# Mutating a minibinder against cytochrome c-551

The binder covers a surface of cytochrome c-551, from Pseudomonadota, where helices and a loop place methionine and valine side chains among charged and polar ones. Structures and outcomes here are all computed, not measured, so every statement about binding is a prediction.

Target sequence: MKSLSLLIAVGATVFSMSSMAAPDEDAAMKLAKDSGCTKCHSVDKTKKGPAYQKTAAKFKGKADAESKIYDSLTKPHKVKFEDGTEEEHKLVKSKDEAQIRNLVQWILAQ

Starting binder, 64 residues: QFSAAELARVLSEPDPDLFIMKAEVAKRRIREAMAAGVGRSADEYNRMIRELDRKHREIERRSQ

A model of the two together, with the target as the first chain:
């Protein structure tokens, strides 16, 4: 009765779960472009909306990061700009949960 | 590290908004590789950054 077999089984199970996959960057960028996100966002420069690097830093270590970004991409809401104007925030043009969550993970990886 | 093939793929992106994002990610990776001292010389990596910046400036000029 050795712990060796338990460690192997536990280790394999832990490392085979979904959170180890890196996001598909090309797919994430394409969805962002097709949805109009790139008109206001880039990776390292804030435009009308924050750079994705700033968004990733803001949510680093927060348990609700994924859900908040997901909601921002899927639930209607308004954003206010520096000149005092407001617009409806653009929503992703995909209903595919996996595509949307891939974009969320890509944003958080920046 | 960052290869010449990766640079060519980024430079060949026809959509200007996608190019800008891909170039920003590429420059971050190039700067990380330079700081780590892996792969190419600093001179080679700096040439890669200059090519990405040149195309970015061209895109900005055309959008004026």
């Amino acid at each position: 009765m050795k712990s060796l077999s338990l460690l192997i089984a536990v280790g394999a199970t832990v490392f085979s779960m979904s959170s180890m996959a890196a996001p598909d960057e090309d797919a994430a960028m394409k969805l962002a472009k097709d949805s109009g996100c790139t008109k206001c966002h880039s990776v390292d420069k804030t435009k009308k909306g924050p750079a994705y690097q700033k968004t990733a830093a803001k949510f680093k270590g927060k348990a609700d990061a994924e859900s908040k970004i997901y909601d921002s991409l899927t639930k209607p809401h308004k954003v206010k700009f520096e000149d005092g104007t407001e617009e409806e925030h653009k929503l992703v043009k995909s209903k595919d949960e996996a595509q949307i969550r891939n974009l969320v993970q890509w944003i958080l990886a920046q | 590290q960052f290869s010449a093939a990766e640079l060519a793929r980024v430079l060949s992106e026809p959509d200007p908004d996608l190019f800008i994002m891909k170039a920003e990610v590429a420059k971050r990776r190039i700067r990380e590789a330079m700081a780590a001292g892996v792969g190419r010389s600093a001179d080679e990596y700096n040439r890669m950054i200059r090519e990405l910046d040149r195309k970015h400036r061209e895109i900005e000029r055309r959008s004026q």

The binder meets this surface with its second helix and the loop just before it. Each design mutates the template, meaning the best design so far, and is compared with it.

## Design 1: D17N, L18K, E24S, R28K

In the starting binder, D17 forms a salt bridge with target K33, and L18 rests against target M29 and K33. E24 hydrogen-bonds to the backbone of target V43 and D44, and R28 to target Q110.

Predicted binding is weaker, and the template stays. The variant cannot be placed reliably on the target. Losing a salt bridge partner or putting lysine near target K33 could each contribute.

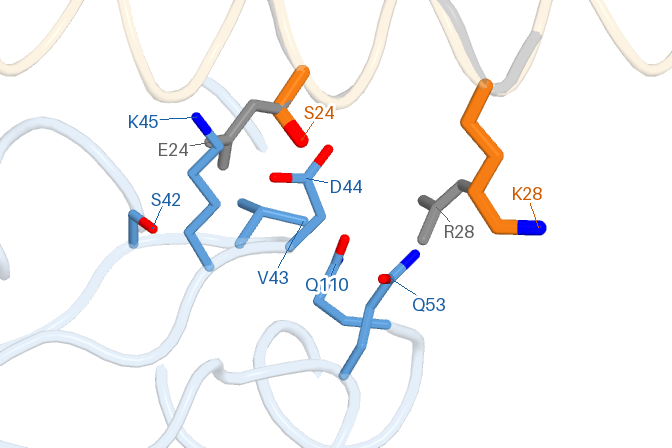
E24S and R28K overlaid on the template's pose near target V43, D44 and Q110, with old side chains gray, new ones orange and target residues blue. Throughout, dashed lines are the polar contacts of just the one model drawn; the text follows the consensus of the predictions, so the two can differ.

## Design 2: D17N, M21Y, V25K, R28L

Binder M21 lies against target M29, T38 and V43, and binder V25 against M29 and V43. They change together with D17 and R28, the partners of target K33 and Q110.

The result is a predicted loss, with no dependable pose. A bulky ring and a new charge may fit the nonpolar patch poorly, but no mutation is isolated.

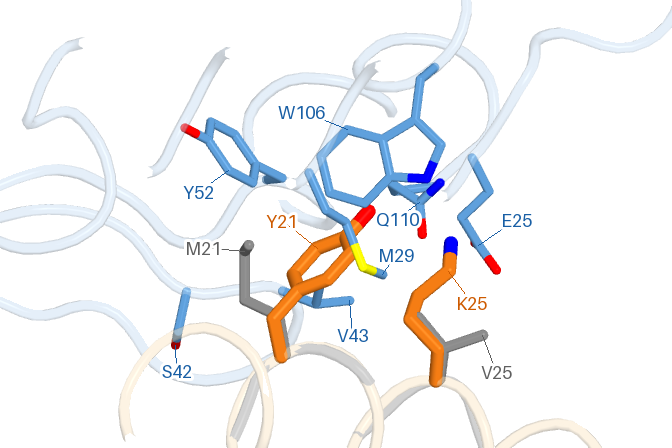
M21Y and V25K superimposed on the template's pose, near target M29, V43 and W106.

## Design 3: M21Q

Only binder M21 changes, the residue lying across target M29, T38 and V43.

This mutation is predicted to weaken binding, and the binder's position becomes uncertain. Glutamine has a similar reach, but its amide is probably costly to bury against a largely nonpolar surface.

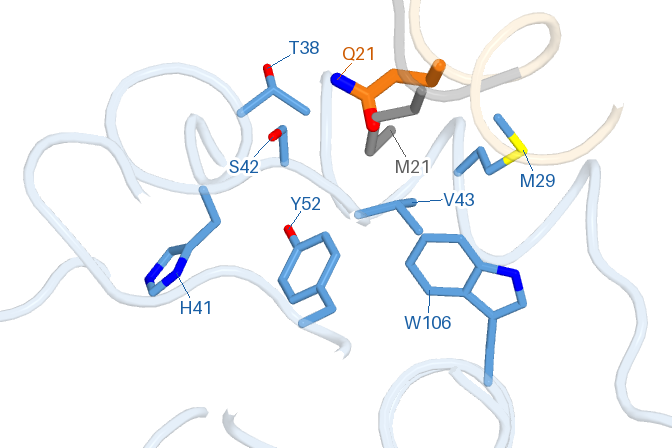
M21Q with target M29, T38, V43 and their neighbors.

## Design 4: D15E, D17E, E24R, V25R

Binder D15 and D17 both form salt bridges with target K33. Binder E24 sits close to the like-charged target D44, and V25 touches target M29 and V43.

Predicted affinity is lower, and no trustworthy pose emerges. Arginine at 24 might complement D44, but any benefit could be masked by the longer acids or the charge at 25.

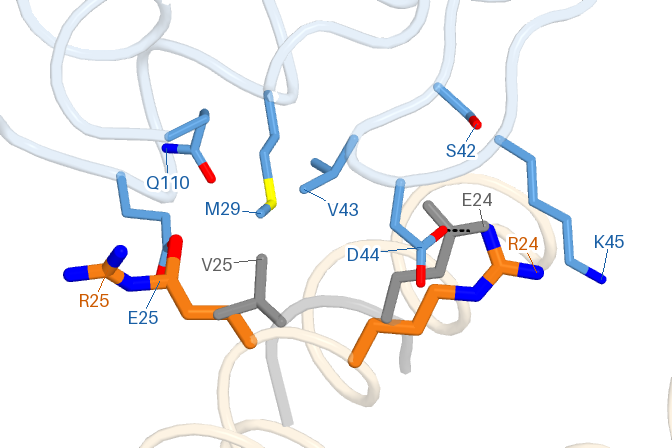
E24R and V25R near target M29, V43 and D44.

## Design 5: D15S, L18Y, M21L, R28L

Binder L18 and M21 share target M29, while D15 pairs with target K33 and R28 bonds to target Q110.

The set is predicted to weaken binding, leaving the binding mode unresolved. It removes polar partners at both ends of the interface and reshapes the middle, so the cause is unclear.

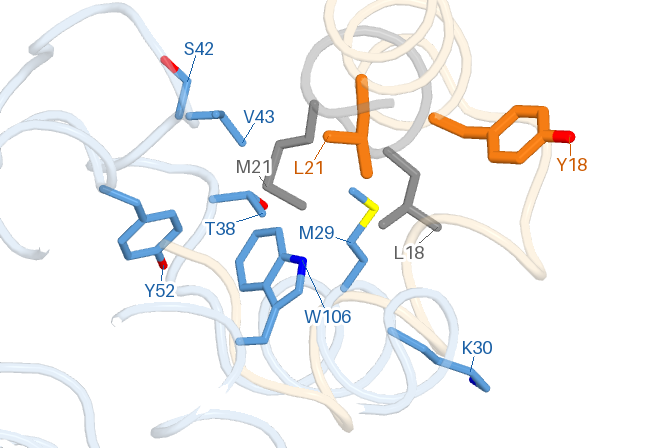
M21L and L18Y laid over the template's pose, near target M29, T38 and V43.

## Design 6: L18I

Binder L18, which rests against target M29 and K33, becomes its isomer isoleucine.

The predicted gain is large, and this design becomes the template. I18 touches the same residues, and binder V25 now also reaches target E25. Branching closer to the backbone may seat the helix better, though the contacts hardly explain so large an effect.

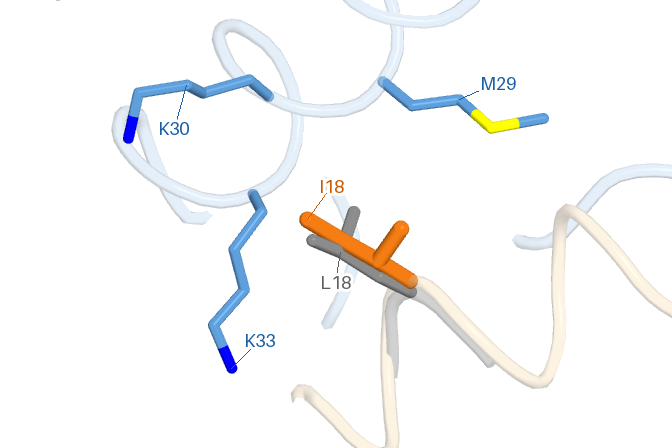
L18I beside target M29, K30 and K33.

## Design 7: M21E

Glutamate replaces binder M21 over target M29, T38 and V43.

Predicted binding is much weaker, and the complex has no reliable arrangement. Burying a charge here probably costs water contacts that the patch cannot replace, consistent with the glutamine result.

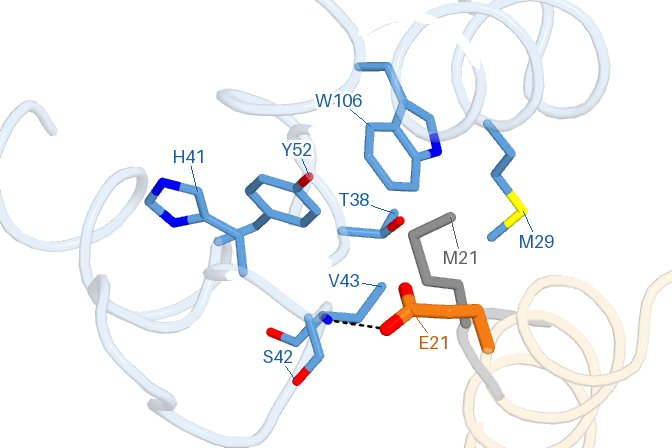
M21E among target residues including M29, T38 and V43.

## Design 8: R28G

Binder R28 hydrogen-bonds to both the side chain and backbone of Q110, the last residue of the target chain.

Glycine brings a predicted loss. It makes no lasting target contact, and binder E24 loses a hydrogen bond that the current template makes to target S42. The arginine likely anchors this end of the helix, which glycine may also loosen.

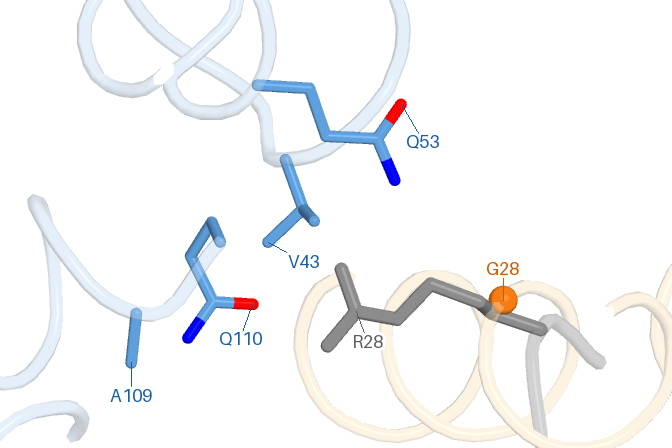
R28G near target V43, Q53, A109 and Q110.

## Design 9: E24Q

Binder E24 bonds to target S42 and the backbone of V43 and D44, with its charge close to that of D44.

Predicted affinity is essentially unchanged, so the template stays. Q24 keeps the V43 backbone bond and gains a bond to the D44 side chain, but loses those to S42 and the D44 backbone. Relief of repulsion may roughly offset the lost bonds.

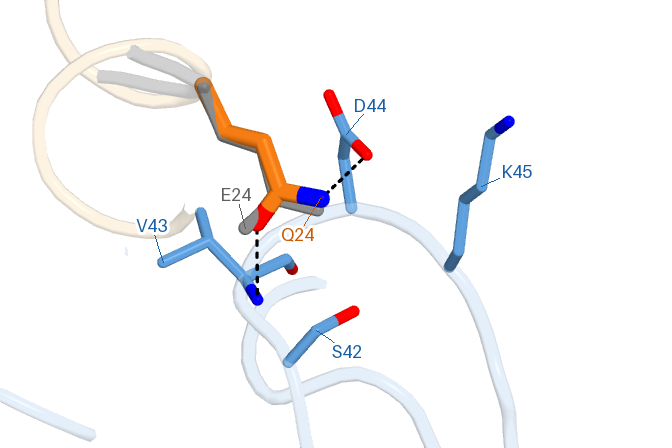
E24Q against target S42, V43, D44 and K45.

## Design 10: H56Q

Binder H56, in the third helix, has no persistent contact with the target.

Predicted binding holds about level, and the mutation is not kept. Q56 only grazes target K45, probably too lightly to matter.

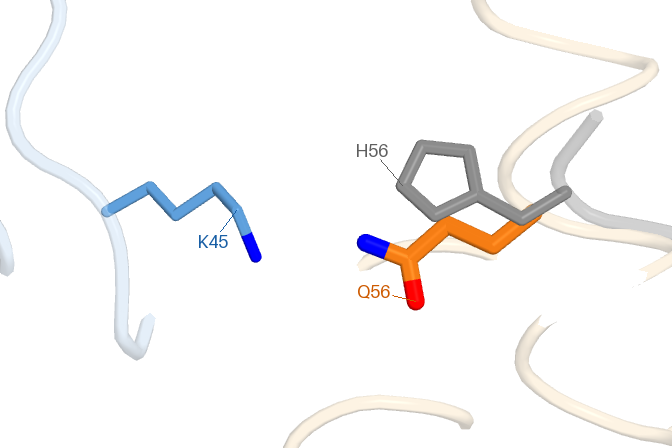
H56Q and target K45.

## Design 11: E24Q, K27R, M34I, D53S

Of these binder residues, only E24 engages the target, along the loop from S42 to D44. K27, M34 and D53 make no regular contact.

Together the mutations are predicted to strengthen binding, and all enter the template. Q24 bonds to target S42, D44 and the V43 backbone, and binder R28 now also presses against target Q110. The other new residues stay off the target. E24Q alone was neutral, so the gain may depend on indirect effects of the combination.

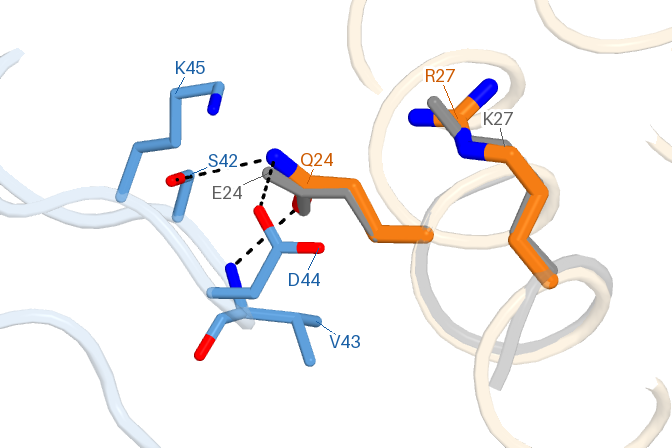
E24Q and K27R near target S42, V43, D44 and K45.

## Design 12: D17L

Binder D17 lies against target K33 and forms a salt bridge with it.

Predicted affinity is far lower with leucine. L17 still touches K33, but the salt bridge is gone, as is the bond from binder Q24 to target S42. This suggests that the charge matters and nonpolar contact cannot replace it.

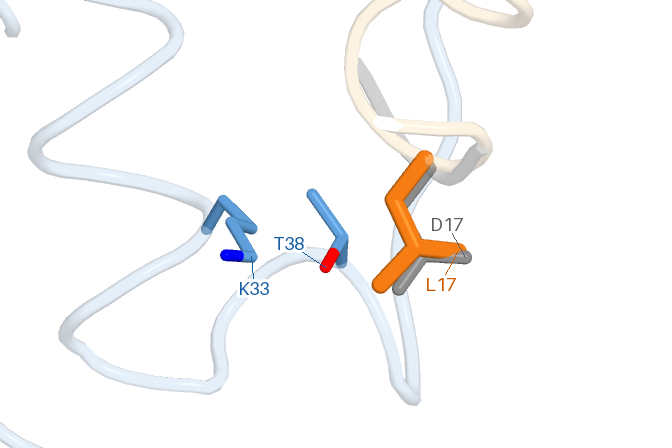
D17L with target K33 and T38.

## Design 13: M21I, Q24L, V25S, R28S

In the template, M21 covers target M29, T38 and V43, and V25 touches target E25 and V43. Binder Q24 bonds to the target loop, and R28 to target Q110.

A large predicted loss follows, with no credible pose. Packing and hydrogen bonding are disturbed together along the helix, so no single mutation can be blamed.

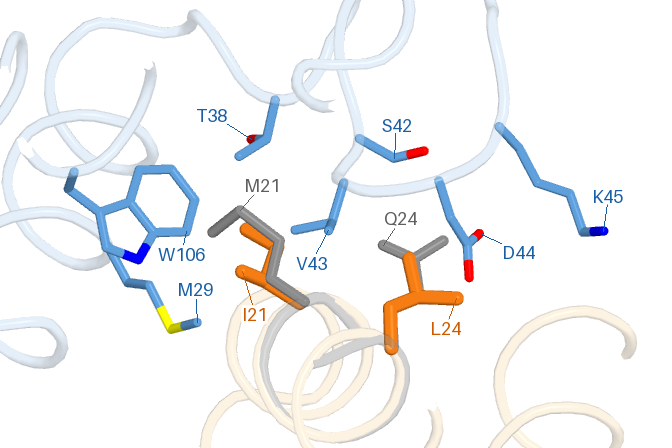
Q24L and M21I overlaid on the template's pose, near target M29, V43 and D44.

## Design 14: K22P

Binder K22 touches target M29 and, in this template, forms a salt bridge with target D26.

Proline is predicted to weaken binding sharply, and the binder finds no settled placement. Besides removing the charge, proline lacks a backbone hydrogen-bond donor and probably distorts the helix that carries the interface.

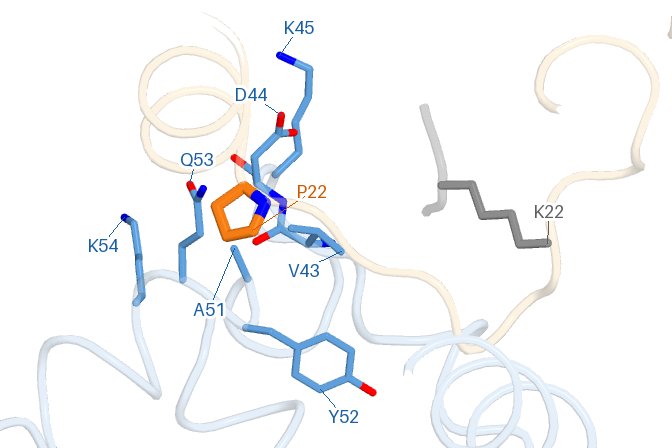
K22P superimposed on the template's pose, with target residues including V43, D44 and Y52.

## Design 15: M21I

Isoleucine now replaces binder M21 on its own, at the contact with target M29, T38 and V43.

Predicted binding is much weaker, and the pose is uncertain. Being nonpolar is evidently not enough. Taken with glutamine and glutamate, this suggests that the site needs methionine's long, flexible shape as well as its hydrophobicity.

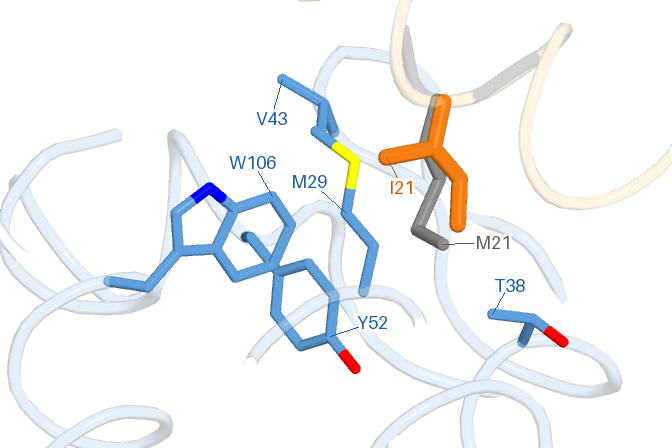
M21I near target M29, T38, V43, Y52 and W106.

## Design 16: A4L, S12A, H56Q, S63Q

Binder A4 and S12 lie in the first helix, and H56 and S63 in the third. None is in sustained contact with the target.

Predicted affinity is higher, and all are carried into the template. The new residues also stay clear of the target, so contacts do not explain the gain. A steadier fold is one possibility, since these replacements generally suit helices.

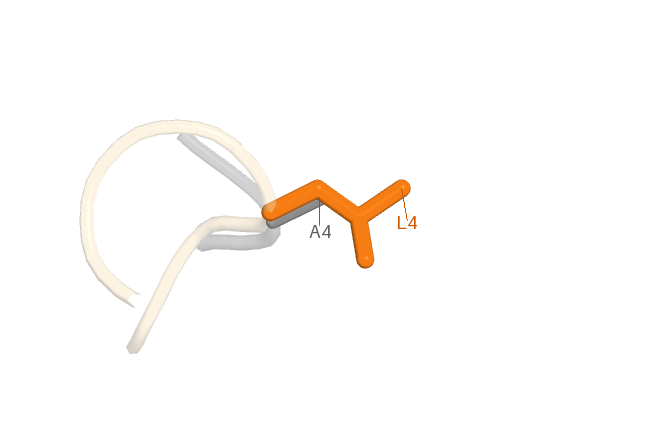
A4L, with no target residue near enough to draw.

## Design 17: D15S, D17M, I18L, V25L

Binder D15 and D17 pair with target K33, and D17 now also touches target T38. Binder I18 rests on target M29 and K33, and V25 on target E25 and V43.

This combination gives a large predicted loss and no dependable pose. Removing the acids and restoring leucine at 18 are plausible causes, given designs 12 and 6. The effect of V25L cannot be separated.

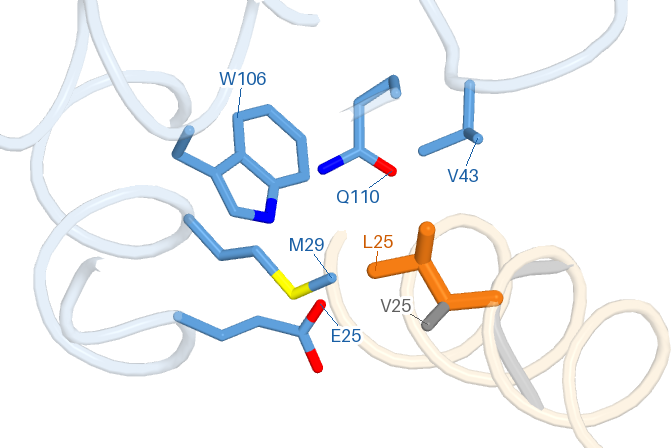
V25L laid over the template's pose, near target E25, M29 and V43.

## Design 18: R28Q

Binder R28 hydrogen-bonds to the side chain and backbone of target Q110.

The mutation is predicted to weaken binding. Q28 misses Q110 and only brushes target Q53, while binder Q24 loses target S42 and binder V25 loses target E25. As with glycine, the shorter residue seems unable to hold this end of the helix in place.

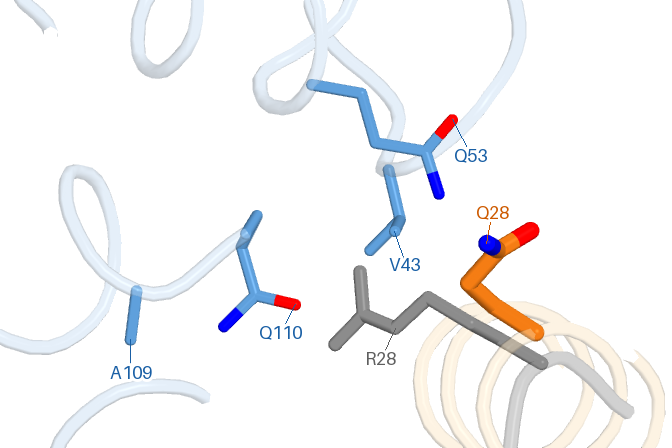
R28Q with target V43, Q53, A109 and Q110.

## Design 19: I18V

Binder I18, against target M29 and K33, is shortened by one carbon.

Predicted affinity stays about the same, and the template keeps isoleucine. V18 touches the same residues, and binder D17 gains a hydrogen bond to target T38. Valine and isoleucine both branch at the beta carbon, which may be what this spot prefers over leucine.

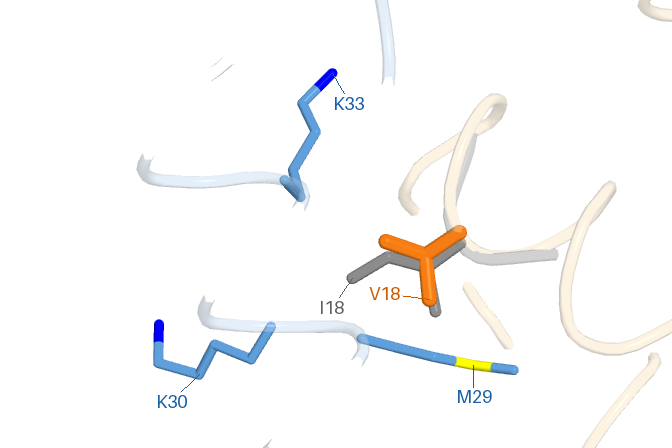
I18V beside target M29, K30 and K33.

## The final binder and what the target favors

Design 16 is the best overall, with a confidently modeled interface and much stronger predicted binding than the start. It carries L18I from design 6, then E24Q, K27R, M34I and D53S, then A4L, S12A, H56Q and S63Q.

Final sequence: QFSLAELARVLAEPDPDIFIMKAQVARRRIREAIAAGVGRSADEYNRMIRELSRKQREIERRQQ

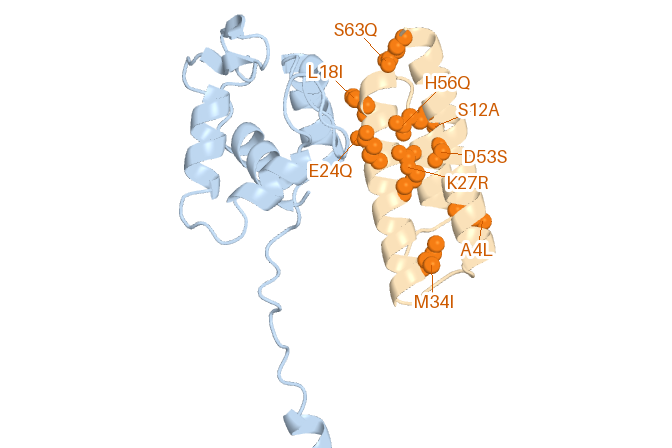
The final complex, with the target pale blue, the binder pale orange and side chains that differ from the start as orange spheres.

The predictions favor a nonpolar center on an unbroken helix. Binder position 21 wants methionine over target M29, T38 and V43, and position 18 wants isoleucine or valine against target M29 and K33. Binder V25 completes the patch, though it was never changed alone.

Around this center, the predictions favor aspartate at binder 17 facing target K33, glutamine or glutamate at 24 along target S42 to D44, and arginine at 28 reaching target Q110. Binder D15 and K22 add salt bridges to target K33 and D26, whose separate value is untested. They argue against polar residues or isoleucine at 21, leucine at 17 or 18, shorter side chains at 28, and proline within the binding helix.